Student: The target is an AraC-type arabinose-binding/dimerisation domain-containing protein from Balneolales, possibly just one domain of it: MAVRCEITYPSGDQFPERGILSETVHKNDHTALVVMHLAPGEELNEHTSKFPVWIQTMDGQGVLKTPTEEHEMRPGTWIFLNPSEEHAVYPSGDRILRFALVIMK

The starting binder is a nanobody: QVQLVESGGGLVQAGGSLRLSCAASGITEIPHNMAWYRQDPGKQRALVARIYKDGSTKYDDSVKGRFTISRDNAKNTVHLQMNSLKPEDTAVYYCNAFLSDTYEIYWGQGTQVTVSS

Predicted structure:
């Protein structure tokens, strides 16, 4: 049996001017699909996940930083993170950075 | 299950102080950050203050110098000391916690702060 998950956003900066939002679109014993929204000037400073994660940028622009690398985030880019890999996320410009995470447990 | 419970809201006169508290239970990791947001009618929640696990903080410009956020990692609690309150600080205040293992944000139910002139 398939699970259908659907979420859409209007183009542009339709979310709040300040803060960070997280929406868990779906989760079960094997995976989670999460959409993150970072307003301009926000950040997720250095953190880890105990699970491997695929990240796809949906809208806006930003940078994902690890201790050794910087990766540009722009709509359509994919970044993979190993478990426990330290990283931080910084939106750039004046648009909301929106990205999806596929968390594999 | 994770639950966040706010307390400390109420009615206060302009120039007064309130201390908001938020306790998280059912948590399996120390939150990467905890924060206070406010919500005005018809608007989405907006950040007031955030405190990270390492003690670093971020404040909205409108509250700098008046509000102080603090946390106790052992108890998974966060506090907002609100000094020099103004009528425009009137809002429902929500705490939240970010759990980085799963990229989840959990919210409390909110507490009303009303500042009368």
């Amino acid at each position: 049996m398939a699970v259908r998950c659907e979420i859409t956003y209007p183009s542009g900066d339709q979310f709040p001017e300040r803060g960070i939002l997280s929406e868990t679109v779906h989760k079960n014993d094997h995976t989670a699909l999460v959409v993150m929204h970072l307003a301009p000037g926000e950040e997720l400073n250095e953190h880890t996940s105990k699970f491997p994660v695929w990240i796809q940028t949906m809208d806006g622009q930003g940078v994902l930083k690890t201790p050794t690398e910087e990766h540009e985030m722009r709509p359509g880019t994919w970044i993979f993170l190993n478990p426990s890999e330290e990283h931080a996320v910084y939106p750039s410009g004046d648009r909301i950075l929106r990205f999806a995470l596929v968390i594999m447990k | 299950q994770v639950q966040l419970v706010e307390s400390g809201g109420g009615l206060v006169q302009a120039g007064g102080s309130l201390r908001l508290s938020c306790a998280a239970s059912g948590i399996t990791e120390i939150p990467h950050n905890m924060a206070w947001y406010r919500q005005d009618p018809g608007k989405q929640r907006a950040l007031v203050a955030r405190i990270y696990k390492d003690g670093s903080t971020k404040y909205d410009d409108s509250v700098k110098g008046r509000f102080t956020i603090s946390r106790d990692n052992a108890k998974n609690t966060v506090h907002l000391q609100m000094n020099s309150l103004k009528p425009e600080d009137t809002a429902v205040y929500y705490c939240n916690a970010f759990l980085s293992d799963t990229y989840e944000i959990y919210w409390g139910q909110g507490t009303q702060v009303t500042v009368s002139s």

With each chain numbered sequentially, where do they meet?

Tutor: The binder's CDR3 lies against target strand residues including I20, L21, S22, V34, M36, L101 and I103. CDR1 and CDR2 meet the target loop around E42 to H47, and the framework reaches target R18 and G19. All structures and binding outcomes here are computed, and none is measured in an assay.

Student: Binder I105, in CDR3, rests on target I20, L21 and S22. What does I105M do to binding?

Tutor: It improves predicted binding and becomes the parent sequence, the design to beat. Methionine touches the same residues, so its flexible, unbranched chain may simply fit them better.

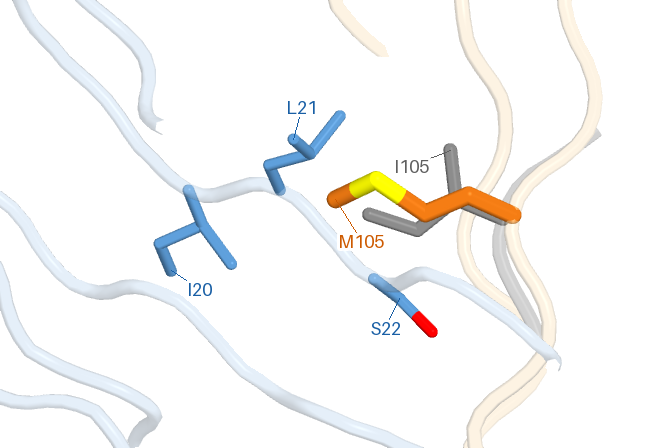
I105M beside target I20, L21 and S22, with the old side chain gray, the new one orange and the target's residues blue. Only one of the repeated predictions is pictured each time, with dashes for its possible hydrogen bonds; some don't hold up in repeat predictions, and the text doesn't count them.

Student: Binder Y103, in CDR3, contacts target V34, M36, L101 and I103 and hydrogen-bonds to H47, H87 and, through its backbone, S22. Is Y103L a better binder?

Tutor: No, it is predicted to be poorer. Leucine reaches target S49, V53, L101 and I103 but loses those hydrogen bonds. The pocket probably wants a polar tip as well as hydrophobic bulk.

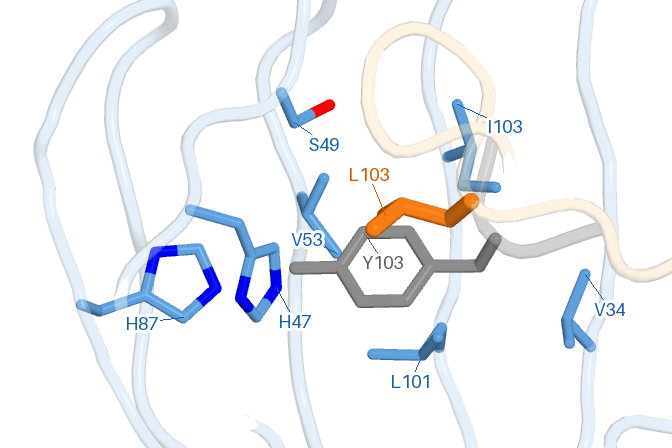
Y103L among target V34, H47, S49, V53, H87, L101 and I103.

Student: Binder T102 grazes target V34, F51 and I103, while M105 covers I20 to S22. Does T102G/M105I outperform the parent sequence?

Tutor: No, they perform alike in the predictions. Glycine makes only glancing contact, and isoleucine keeps methionine's partners. Glycine might offset the return to isoleucine, but it is not tested alone.

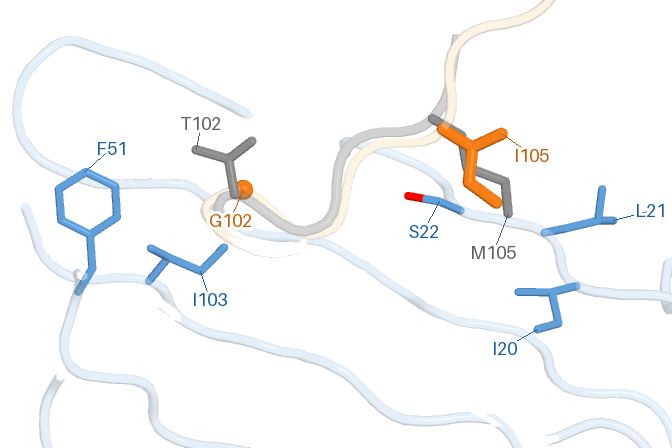
T102G/M105I with target I20, L21, S22, F51 and I103.

Student: Binder H32, in CDR1, hydrogen-bonds to target N45 and touches H47, and M105 lies along the I20 strand. Would H32W/M105Y outcompete the parent sequence?

Tutor: No, it is expected to lose. Tryptophan spreads over target N45 to H47 but gives up the bond to N45's backbone; tyrosine trades target L21 for M36, which binder F98 loses. Either larger ring could be disturbing the fit.

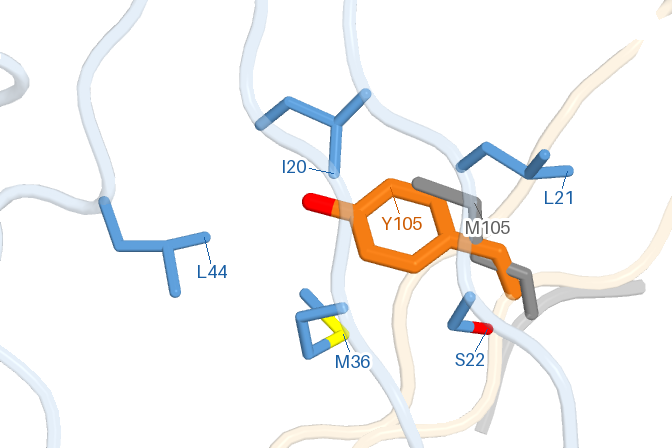
M105Y with target I20, L21, S22, M36 and L44.

Student: Binder S100, in CDR3, leans on target H47. Does S100G favor or disfavor complex formation?

Tutor: Neither, as modelled. Glycine only brushes target H47, T48 and S49, suggesting that serine's side chain contributes little.

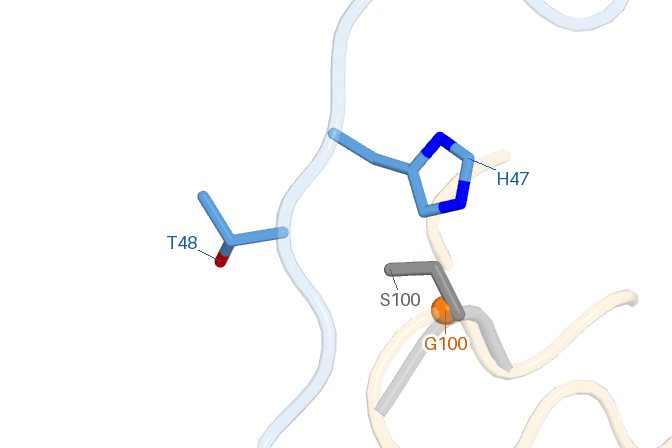
S100G near target H47 and T48.

Student: And S100V, at that same contact with target H47?

Tutor: No effect is predicted. Valine also rests on H47, so a branched nonpolar group seems acceptable.

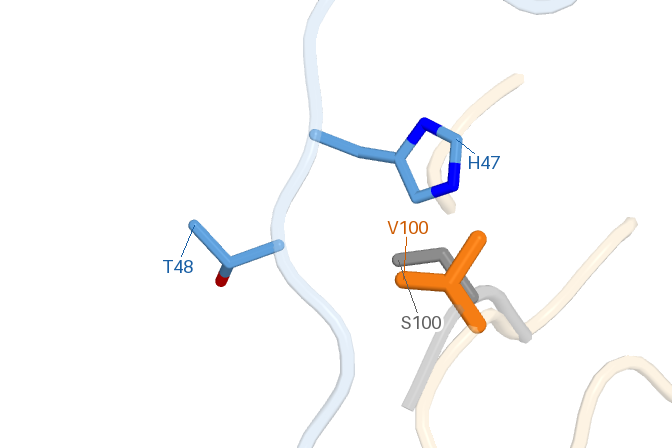
S100V near target H47 and T48.

Student: Is S100A/Y103M a better binder, changing both that serine and the tyrosine bonded to target H47 and H87?

Tutor: No, it is computed to be poorer. Alanine still touches target H47; methionine keeps the hydrophobic neighbors but bonds to neither histidine. Given the single substitutions, losing tyrosine is the likelier cause, though this pair cannot prove it.

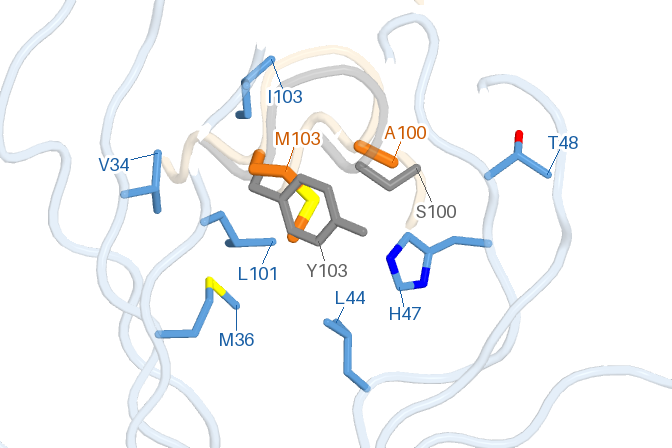
S100A/Y103M with target V34, M36, L44, H47, T48, L101 and I103.

Student: Does S100H, replacing the serine against target H47, outperform the parent sequence?

Tutor: No, their predicted binding is alike. Histidine adds contact with target L44 and a hydrogen bond to H47, while binder D101 loses its backbone bond to target S49. These may cancel, or matter little.

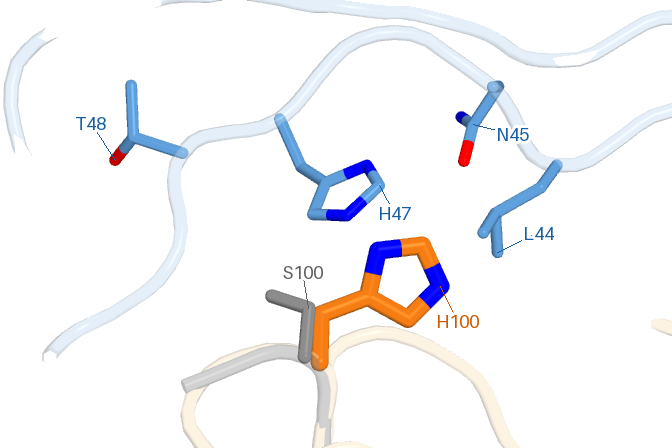
S100H with target L44, N45, H47 and T48.

Student: Binder N33, in CDR1, has no lasting target contact, and R50, in CDR2, forms a salt bridge with target E42. Would N33D/R50K outcompete the parent sequence?

Tutor: Plausibly yes, by prediction, and it becomes the parent sequence. Aspartate makes no lasting contact either, and lysine loses the bridge, just skimming target I20 and E43. The contacts do not explain the gain, and neither substitution can claim it alone.

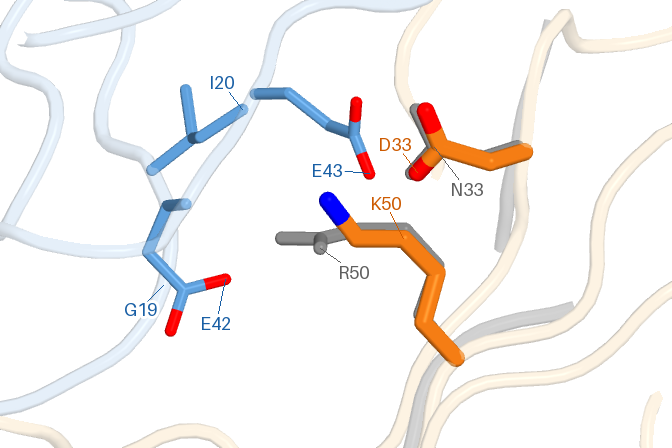
N33D/R50K near target G19, I20, E42 and E43.

Student: With binder K50 skimming those residues and M105 on target I20 to S22, does K50R/M105I favor complex formation?

Tutor: It is strongly disfavored in the predictions. Arginine regains the bridge to target E42 and isoleucine touches the usual strand, but binder D101 loses its backbone pairing with target K50. The reversions may shift CDR3; a restored salt bridge evidently guarantees nothing.

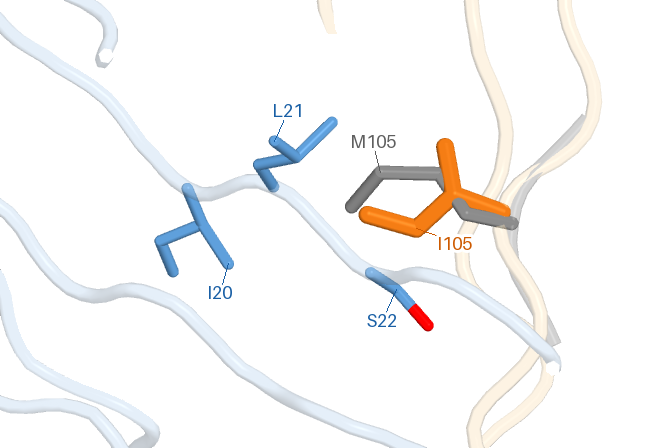
M105I against target I20, L21 and S22.

Student: Binder F98, in CDR3, sits against target S22, M36 and L44, and T102 grazes V34, F51 and I103. What about F98I/T102P?

Tutor: It greatly impairs predicted binding. Proline settles on target I103, but isoleucine holds no steady contact. Losing the aromatic ring could leave a gap, and proline could strain the loop; either or both may be responsible.

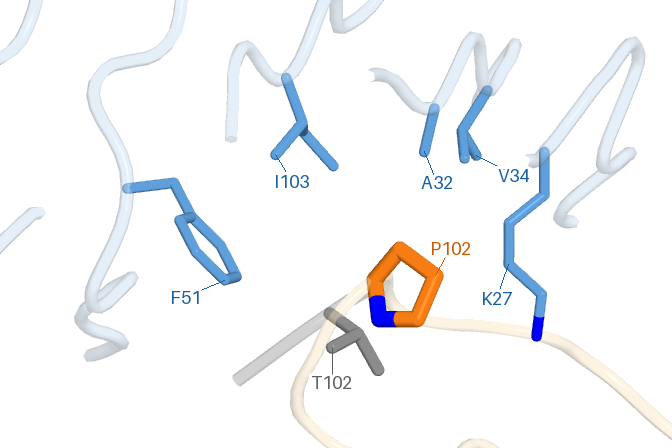
T102P with target K27, A32, V34, F51 and I103.

Student: Binder L99, in CDR3, makes no sustained target contact, and T102 has only those light touches. Is L99F/T102V a better binder?

Tutor: Yes, it is predicted to be better and becomes the parent sequence. Phenylalanine stays clear of the target, while valine rests on target K50. Binder F98 gains target I20 and Y103 gains L44, so the pair may seat CDR3 more snugly.

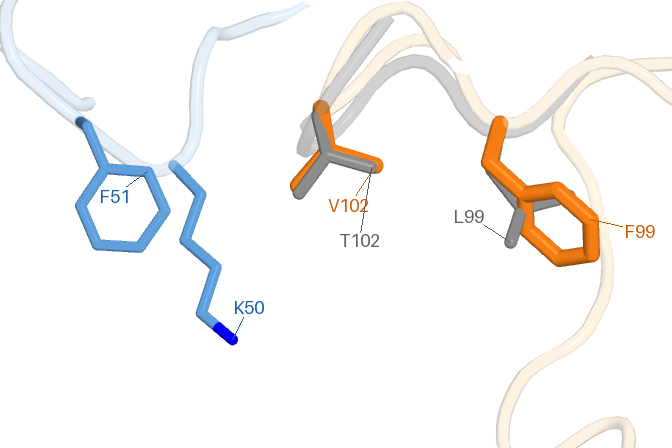
L99F/T102V near target K50 and F51.

Student: Binder K53, in CDR2, has no stable target contact. Does K53D outperform the parent sequence?

Tutor: Yes, in the predictions, so it is carried forward too. Aspartate also lacks contacts, though binder E104 now lies against target K27. The charge reversal may act indirectly, but the contacts offer no clear explanation.

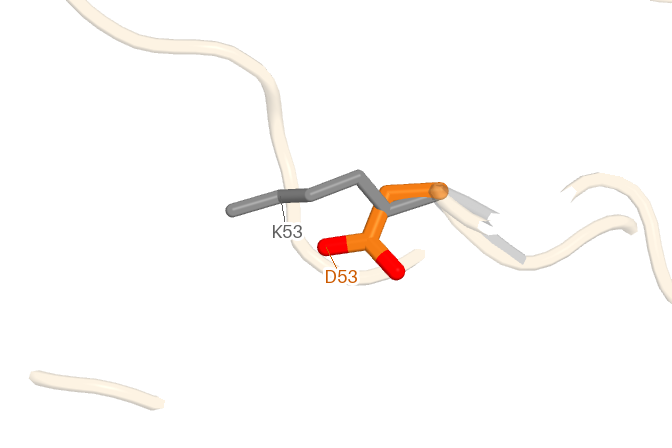
K53D, with no target residue close enough to be drawn.

Student: Binder M105 still covers target I20, L21 and S22. Would M105S outcompete the parent sequence?

Tutor: No, it is expected to lose. Serine only just reaches target S22, probably being too short and polar to cover this hydrophobic patch.

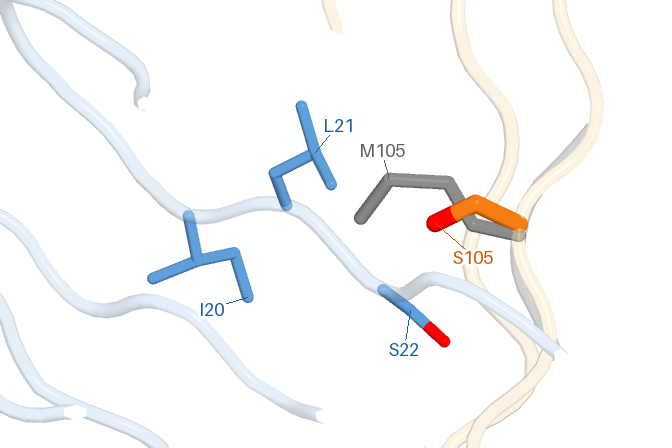
M105S beside target I20, L21 and S22.

Student: Binder S100 still touches target H47. Does S100L favor or disfavor complex formation?

Tutor: Neither, according to the predictions. Leucine extends to target L44 and N45, while binder H32 loses its hydrogen bond to N45. This position seems to accept bulk without rewarding it.

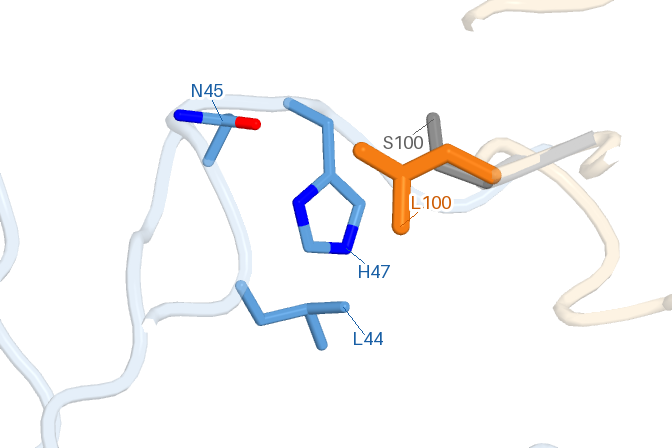
S100L with target L44, N45 and H47.

Student: Binder Y52, in CDR2, lies against target N45. How does Y52N affect binding?

Tutor: There is no predicted effect. Asparagine hardly reaches N45, so the ring's contact appears dispensable.

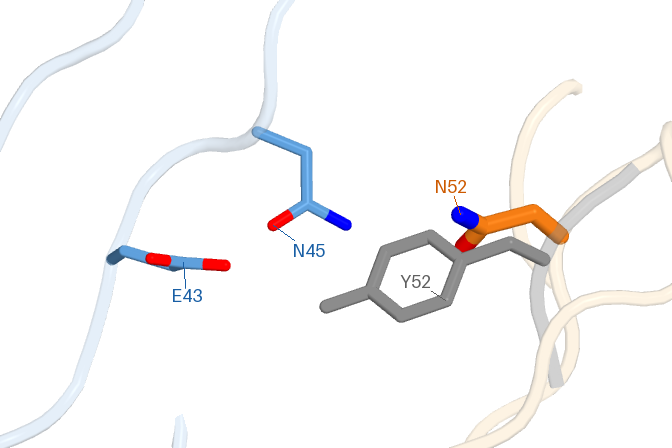
Y52N near target E43 and N45.

Student: Is Y52S, with a smaller replacement for that ring on target N45, a better binder?

Tutor: No, they are computed to be on par. Serine keeps no steady target contact, which again suggests little depends on this position.

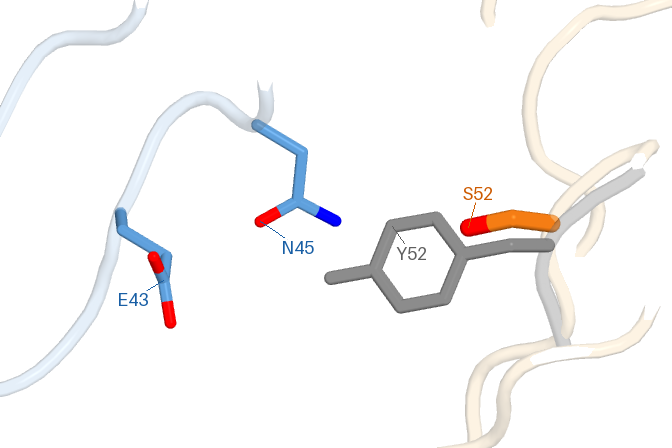
Y52S near target E43 and N45.

Student: Does Y52F, removing just the hydroxyl from the ring against target N45, outperform the parent sequence?

Tutor: No, they are predicted to perform alike, and phenylalanine keeps that contact. Every replacement here also loses binder H32's hydrogen bond to target N45, so that bond seems expendable too.

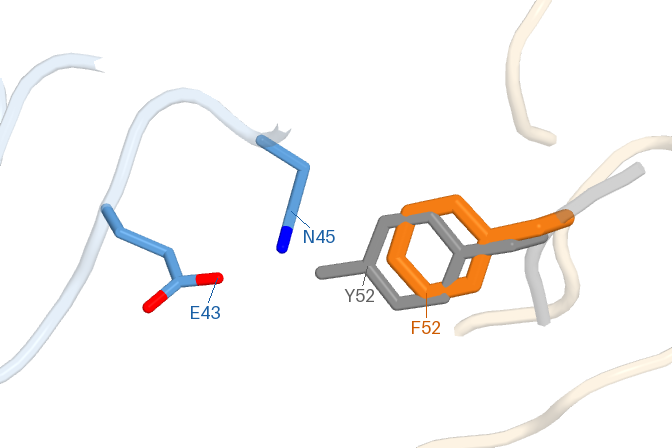
Y52F near target E43 and N45.

Student: Which candidate is best overall?

Tutor: The one carrying N33D/R50K/K53D/L99F/T102V/I105M. It is predicted to bind far better than the start, with a confidently modelled interface: QVQLVESGGGLVQAGGSLRLSCAASGITEIPHDMAWYRQDPGKQRALVAKIYDDGSTKYDDSVKGRFTISRDNAKNTVHLQMNSLKPEDTAVYYCNAFFSDVYEMYWGQGTQVTVSS

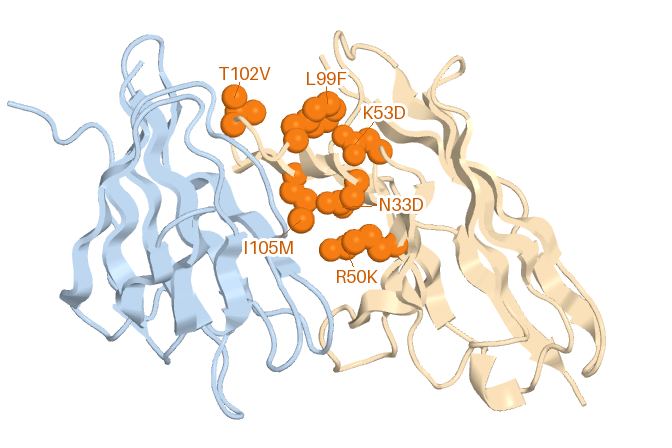
The final complex, with the target pale blue, the binder pale orange and side chains that differ from the start as orange spheres.

Student: So what does this target want from a binder?

Tutor: The predictions favor a CDR3 that fills its hydrophobic surface. Binder position 103 suits tyrosine, whose ring sits among target V34, L101 and I103 while it hydrogen-bonds to H47 and H87. Position 105 suits a long, flexible, nonpolar methionine across target I20 to S22. Phenylalanine at 98 covers target M36 and L44 and looks worth keeping, though it is never changed alone.

Around that core, binder L47 pairs with the backbone of target R18, and binder D60, K58 and E104 form salt bridges with target R18, E42 and K27 respectively, all untested by substitution. The predictions also favor aspartate at binder position 53, and the pairs N33D/R50K and L99F/T102V, while positions 52 and 100 tolerate varied side chains.

They argue against leucine at 103, serine at 105, and the combinations S100A/Y103M, H32W/M105Y and especially F98I/T102P and K50R/M105I. An added contact is not enough to expect tighter binding.